Student: The target is a sporulation protein from Alkalicoccobacillus.

Target sequence: MKHRYLAVLLIVVFITGCGEADNTKALSTEVGEPVQRQAEVDEAKQILLSMEEIKDVKGVQYTHLLFLAPDVKQFDRLKLEHVRQEAFQKVKKEYPNAKVHVSTDKKIYMELDKLERKLYDHDISEEELKNKLMKLEEDMKG

Starting binder: RREYEAYMVYSERTGYYYFFIYYYDRNGRYREARARARAASEAEARAIMAEFEREVLERELERQ

Predicted structure:
């Protein structure tokens, strides 16, 4: 879900969300520079989650390279390829200048999830991220 | 008022909902605000997301 022009904070939280939620459940919010910009790939995940066939998406970005692995509900091989191609087209339409990689391979999905967690934890350098994604690109053949 | 983008995602592997806000500060530097939480439902997670969004907007985007 894109909120670019809706920067007004809209709180639709009722009293149940406003109980004694002060210090005992305060979020550990961190602010800084990410290891690498992820805004476009995070938007792409939301675009793909709008597709009925996709139940989850992992994805990582390096510069203009978007790597996405949707977890598709079980279909036969031909339907998987059709879903992959539709996912690719939806992302490419939104980001025509990006190099988009979409894979339905479970191994790729798991690798992207690991990278997402490392990025969140800052457990990976930009150079290491680039190297891992270049290897992943070769593995995806696509 | 600066533009920003906000996202919420869930990871079955870790059991956390992850929250992100991306924006450019007044010096043009790209910034990320991030947090995570467990929630019993998506509705609860969205309530937590709203709190996260409010906190970031008030503390980081106003008058930056």
């Amino acid at each position: 879900m894109k909120h670019r022009y809706l920067a007004v904070l809209l709180i639709v939280v009722f009293i149940t969300g406003c109980g004694e939620a002060d210090n005992t459940k305060a979020l550990s919010t961190e602010v800084g520079e990410p290891v690498q910009r992820q805004a476009e790939v995070d938007e792409a995940k939301q675009i793909l989650l709008s597709m009925e066939e996709i139940k989850d998406v992992k994805g990582v970005q390096y510069t203009h390279l978007l790597f996405l692995a949707p977890d598709v509900k079980q279909f036969d091989r031909l339907k998987l390829e059709h879903v992959r191609q539709e996912a690719f087209q939806k992302v490419k339409k939104e980001y025509p200048n990006a190099k988009v990689h979409v894979s339905t391979d479970k191994k790729i999905y798991m690798e992207l999830d690991k990278l997402e967690r490392k990025l969140y934890d800052h457990d990976i350098s930009e150079e290491e991220l680039k190297n891992k994604l270049m290897k992943l690109e070769e593995d995806m053949k696509g | 008022r600066r533009e920003y983008e906000a996202y919420m995602v869930y990871s079955e592997r870790t059991g956390y909902y992850y929250f992100f806000i991306y924006y450019y500060d007044r010096n043009g530097r790209y910034r990320e605000a991030r947090a995570r939480a467990r929630a019993a439902s998506e509705a609860e997670a969205r309530a937590i997301m709203a709190e996260f969004e409010r906190e970031v907007l008030e503390r980081e985007l106003e008058r930056q």

Every structure and every effect on binding discussed here is computed rather than measured.

What happens when the binder takes R1Q, S11D, E32F and A37R together?

Tutor: Predicted binding is far weaker. In the starting binder, E32 on the third strand pairs its backbone with target G32 and rests against target P34. Binder S11 and A37 only graze the target, and R1 has no lasting contact. The variant has no reliable docked arrangement, so I cannot trace the loss to one mutation. The starting binder remains our template.

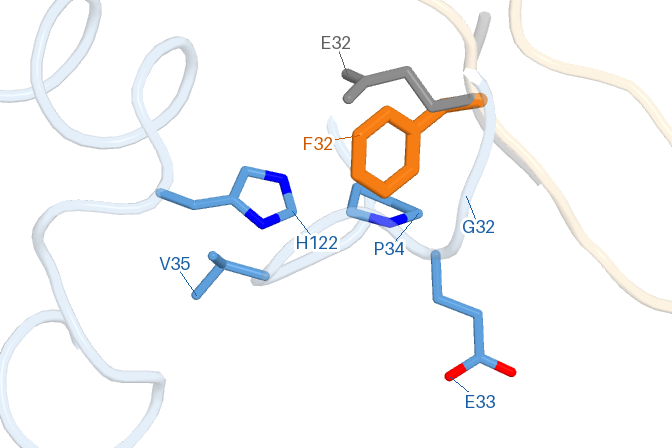
E32F laid onto the earlier pose near target G32, E33 and P34, with the old side chain gray, the new one orange and target residues blue. Only one of the repeated predictions is pictured each time, with dashes for its possible hydrogen bonds; only those that persist from model to model count as bonds in the text.

Student: What about S11D paired with M8R?

Tutor: The modelled interface improves, and this becomes the template. Both positions lie on the first strand. Where serine only brushed the target, D11 forms salt bridges with target K58 and R117, which may outweigh its closeness to the target's acidic D56, D113 and E116. Binder R8 makes a backbone hydrogen bond to target Q46, which methionine hardly reached. The binder also shifts, bringing its R13 against target Y109 while giving up some packing elsewhere. Either mutation could be responsible.

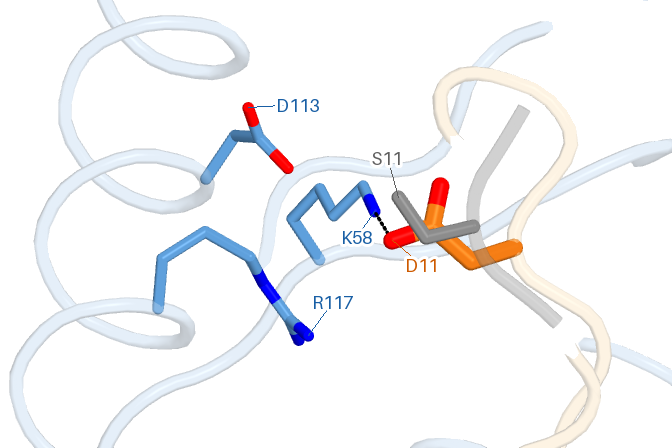
S11D with target K58, D113 and R117.

Student: And V9R, on the same strand?

Tutor: Predicted affinity is higher, so R9 is carried forward. Valine made only glancing contact with target Q46 and L49. The longer, positive arginine reaches target E116 and forms a salt bridge, which plausibly more than pays for sitting near target K45.

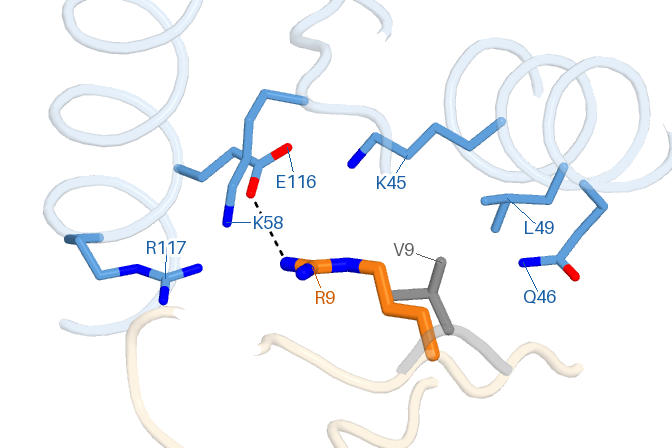
V9R among target K45, Q46, L49 and E116.

Student: How does a variant with Y10W, R13A, R34E and E51T fare?

Tutor: It is predicted to be strongly deleterious and is dropped. No dependable complex emerges, but the template suggests why. Binder R13, in a loop, forms a salt bridge with target D113, which alanine cannot do. Binder R34, on the third strand, bridges to target E30 and hydrogen-bonds to target H122 and the Y120 backbone. Glutamate there would set one negative charge against another. Binder Y10 and E51 are marginal contacts, though their mutations may also contribute.

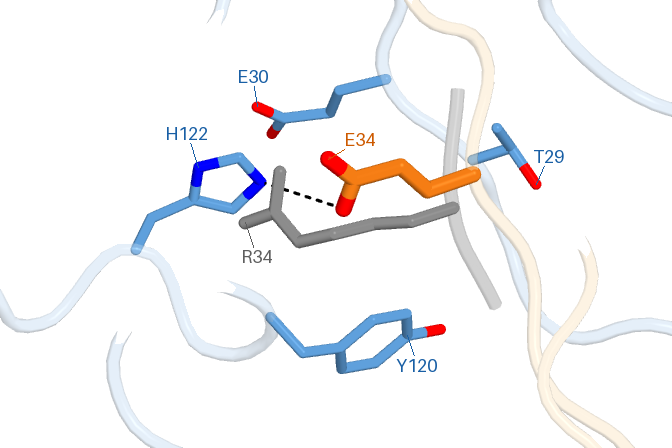
R34E with target E30, Y120 and H122.

Student: Suppose we combine R9L with E55P.

Tutor: The pair is predicted to be neutral, and the template stands. Leucine gives up the salt bridge to target E116 but lies against target D42, K45 and Q46. In the binder's helix, proline loses glutamate's hydrogen bond to target T29 and touches target I11. New packing may offset the lost polar contacts, so a charge at binder position 9 does not look essential.

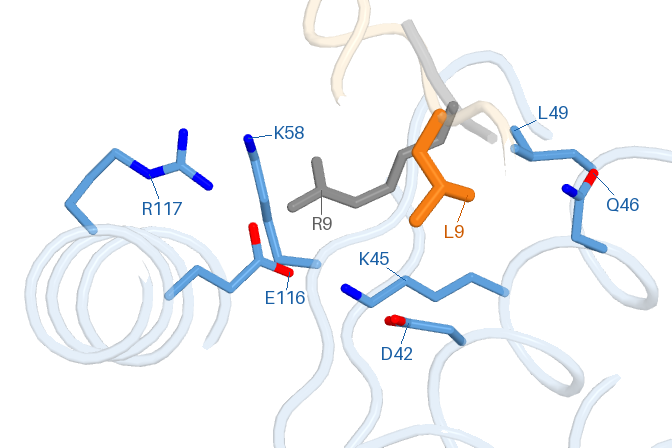
R9L with target D42, K45, Q46 and E116.

Student: What do R1D, Y23F, M49Y and L57I do?

Tutor: Predicted binding is stronger, and all four enter the template. On the second strand, Y23 scarcely met target V31, whereas phenylalanine, lacking the hydroxyl, settles against that nonpolar side chain. Binder Y7 also gains contact with target Q46. The other three mutated positions have no persistent target contact before or after. Y23F is thus the most visible explanation, but it is not isolated.

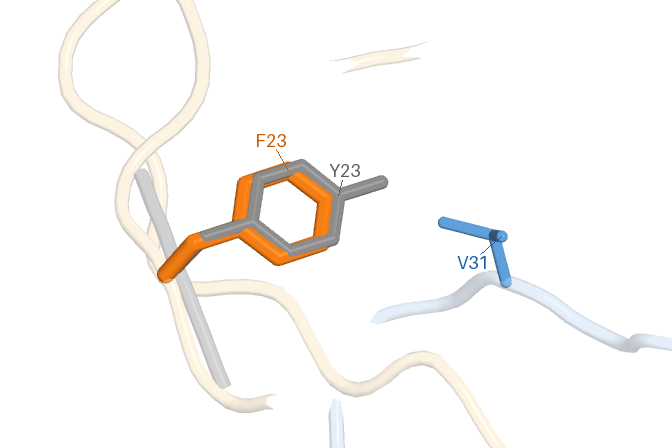
Y23F beside target V31.

Student: Does E51D change anything?

Tutor: Predicted affinity is essentially unchanged, so E51 stays. This helix residue has no stable contact as glutamate and only skims target T24 as aspartate. Shortening a peripheral side chain while keeping its charge seems to matter little.

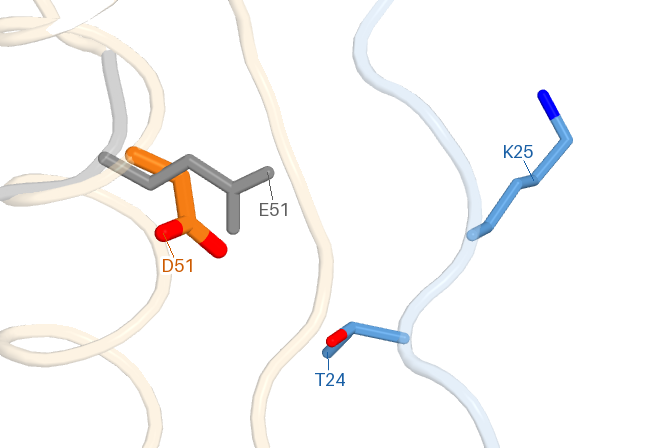
E51D near target T24 and K25.

Student: What about Y7P, R13K, Y22I and A37T?

Tutor: The modelled interface deteriorates sharply, with no trustworthy placement of the binder, and the template is kept. Binder Y7 covers target D42, E43 and Q46, while binder Y22 contacts target Q38 and A39 and hydrogen-bonds to D42. Proline tends to disrupt strands, and isoleucine has neither tyrosine's ring nor its hydroxyl, so both changes could undo this patch. Lysine keeps the charge at binder position 13, and position 37 only brushes target L27, but neither mutation can be cleared.

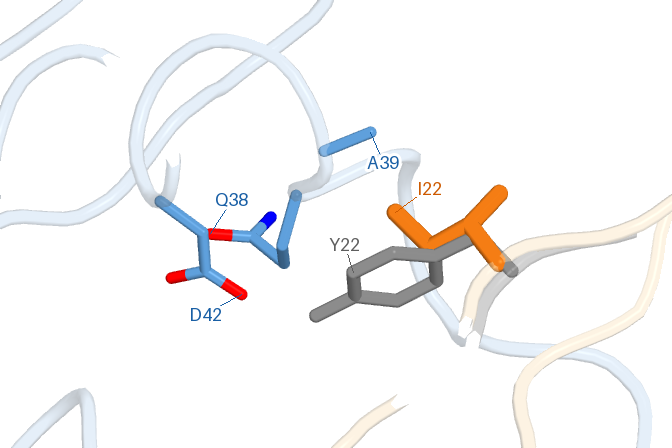
Y22I laid onto the earlier pose, with target Q38, A39 and D42.

Student: And R13M, F23Y, Y24F and R34Y together?

Tutor: Predicted affinity is much lower, so none is retained. Binder M13 still lies against target Y109, M110 and D113, but without the salt bridge. Binder Y34 keeps the backbone pairing with target E30, yet loses that salt bridge and the hydrogen bonds to target Y120 and H122. Binder F24 lacks the hydroxyl for bonding to target R37, and Y23 loosens from target V31. Binder R36 also lets go of target Y120. Together, these losses suggest that packing alone cannot replace this set of polar contacts.

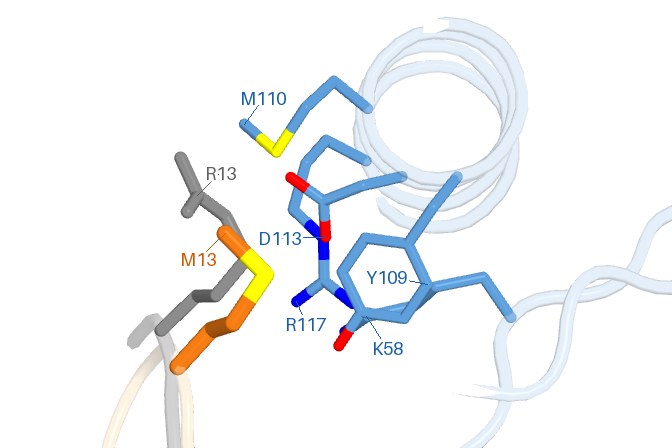
R13M with target K58, Y109, M110 and D113.

Student: How do E5L, Y30I, I48V and E60L turn out?

Tutor: They are predicted to be highly deleterious and are set aside. Locally, little looks amiss: binder L5 gains packing against target A39 and E43, while I30 still meets target P34 and R37, V48 target L27, and L60 target V31. However, the binder shifts, breaking the salt bridges from its R9 to target E116 and its D11 to target K58. The cost may lie in that rearrangement.

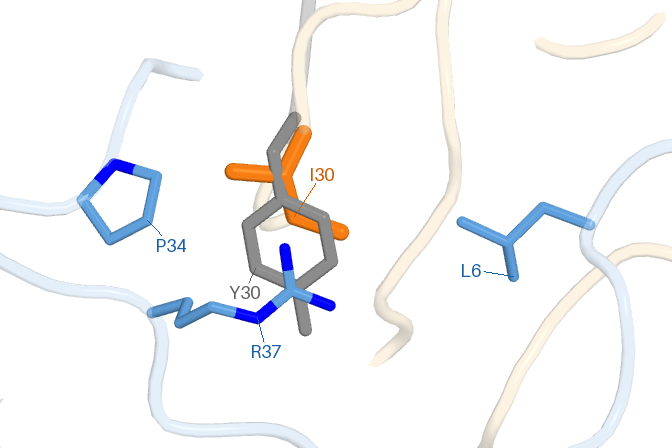
Y30I near target P34 and R37, with the old binder laid onto the new pose.

Student: What does E32Y do alone?

Tutor: It makes predicted binding far weaker, so the binder keeps E32. Tyrosine preserves the backbone pairing with target G32 and the contact with P34, and adds hydrogen bonds to target E30 and H122. But the pose moves, separating binder F23 from target V31 and bringing binder E5 near the like-charged target E43. A bulky ring may not fit here without displacing the binder, which would also agree with the earlier variant containing E32F. More local contacts need not mean a better interface.

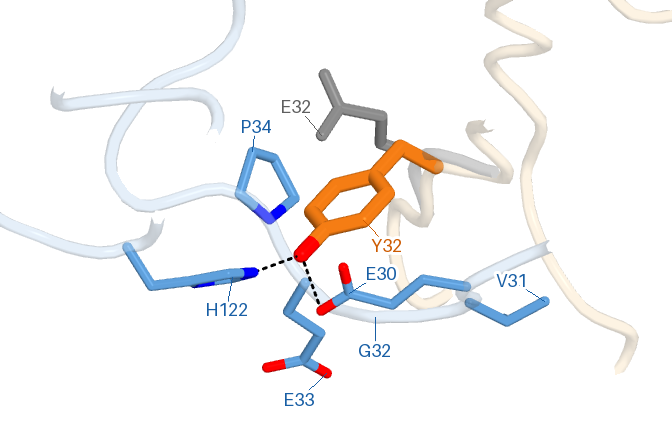
E32Y with target E30, G32, P34 and H122, the old binder laid onto the new pose.

Student: What about F20H with L61M?

Tutor: The modelled interface deteriorates, and the template is unchanged. On the second strand, histidine still touches target Y120, but its smaller, more polar ring may be a poorer partner than phenylalanine. Binder R13 also loses contact with target Y109. Helix position 61 has no regular contact either way, making F20H the likelier, though unproven, cause.

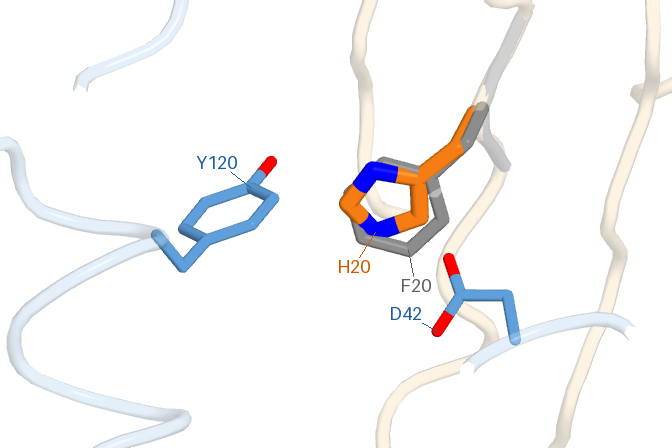
F20H with target D42 and Y120, the old binder laid onto the new pose.

Student: And a variant carrying R8L, F23Y, Y30R and V56L?

Tutor: Predicted affinity is far lower, and it is discarded. Without a credible bound structure, I can only reason from the template. Binder Y30 rests on target P34 and R37, so arginine there could face charge repulsion. F23Y restores a hydroxyl beside the nonpolar target V31. Binder R8 bonds to target Q46 through its backbone, which leucine could also do, and V56 just grazes target T29. Their separate effects are unknown.

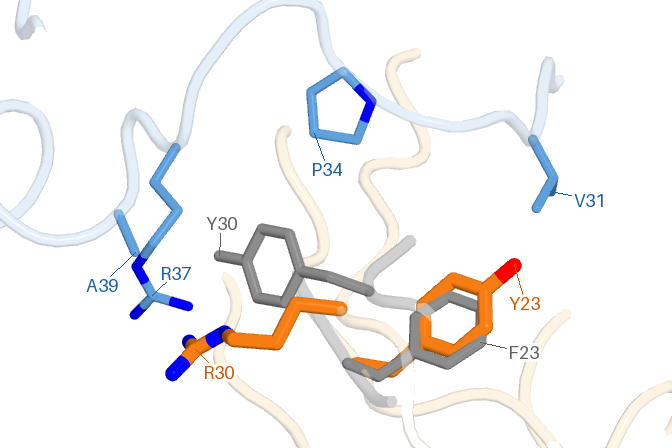
Y30R and F23Y laid onto the earlier pose, with target V31, P34 and R37.

Student: How about V56N by itself?

Tutor: That is predicted to be deleterious, so valine stays. Asparagine makes only faint contact with target T29 and V31, much as valine did with T29. Nearby, binder E55 loses its hydrogen bond to target T29, and binder F23 its packing against target V31. A polar residue here may unsettle how the helix and second strand meet that target segment.

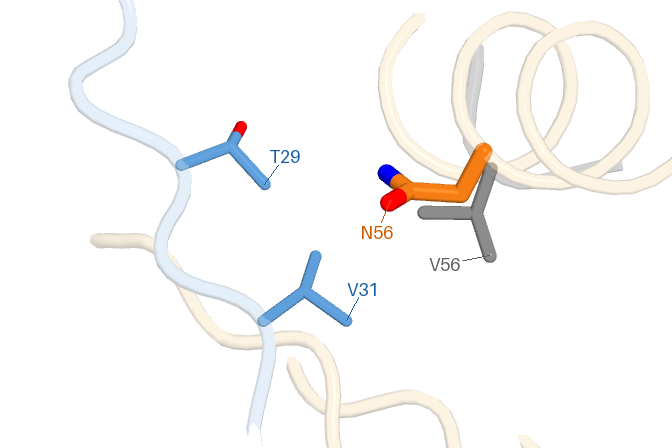
V56N near target T29 and V31, with the old binder laid onto the new pose.

Student: What follows from E5A, A37K, E51Q and E60S?

Tutor: Predicted binding is weaker, and we keep the template. Binder K37 and Q51 both gain contact with target L27, and binder R36 gains a salt bridge to target D121. Against that, binder A5 loses a faint contact with target A39, S60 hardly reaches target V31, D11 loses its bridge to target K58, and R13 leaves target Y109. These losses apparently outweigh the gains, though no single mutation can be blamed.

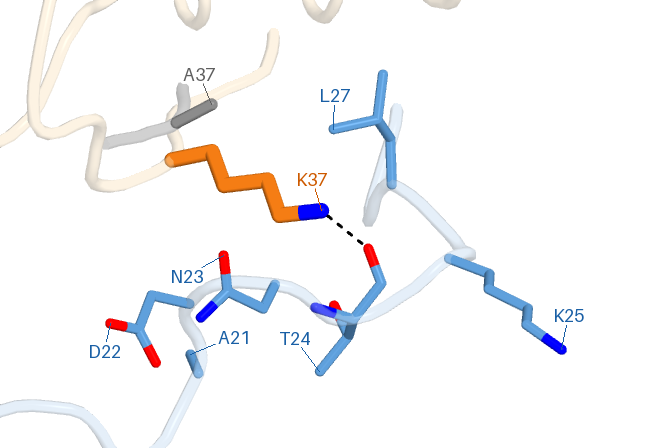
A37K with target T24, K25 and L27.

Student: And I21M?

Tutor: It is predicted to be neutral and is not adopted. Neither side chain at this second-strand position has a lasting target contact. Binder F23 loses its packing against target V31 at no evident cost, which cautions against explaining other outcomes by that contact alone.

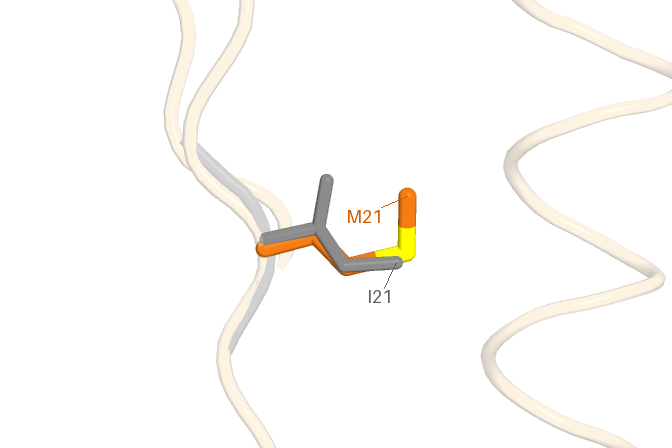
I21M, with no target residue close enough to be drawn.

Student: Which design comes out best overall?

Tutor: The template carrying R1D, M8R, V9R, S11D, Y23F, M49Y and L57I. Its predicted binding is far stronger than the starting binder's, and its interface is modelled with confidence.

Its sequence: DREYEAYRRYDERTGYYYFFIYFYDRNGRYREARARARAASEAEARAIYAEFEREVIERELERQ

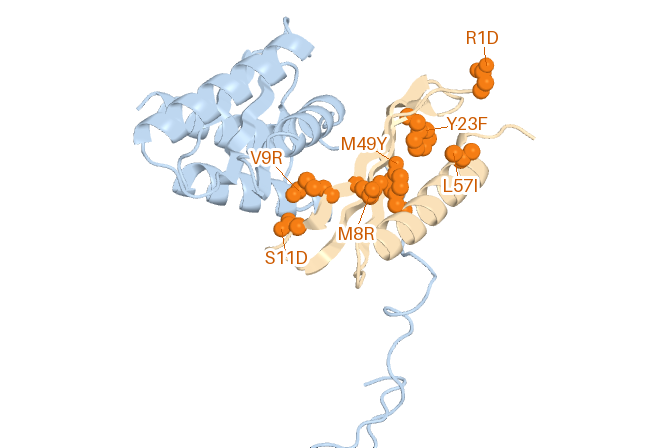
The whole final complex, with the target pale blue, the binder pale orange and side chains that differ from the start as orange spheres.

Student: So what does this target want from a binder?

Tutor: The predictions favor a strand whose backbone pairs with target E30 and G32, here through binder R34 and E32. Around it they favor matched charges: binder R34 for target E30, R13 for target D113, and D11 for target K58 and R117. At binder position 9, arginine reaching target E116 does better than valine, although leucine holds level when combined with E55P.

Aromatic residues supply much of the modelled packing. Binder Y7 and Y22 surround target D42, binder Y18 and F20 meet target Y120, binder Y24 and Y30 engage target R37, and binder F23 touches target V31. From the helix, the nonpolar I48 and F52 cover target L27.

The predictions disfavor tyrosine at binder position 32 and asparagine at 56. Less certainly, because the mutations come in groups, they disfavor replacing the binder's R13, R34 or interface aromatics. Above all, they favor adding contacts that leave the existing salt bridges and hydrogen bonds in place.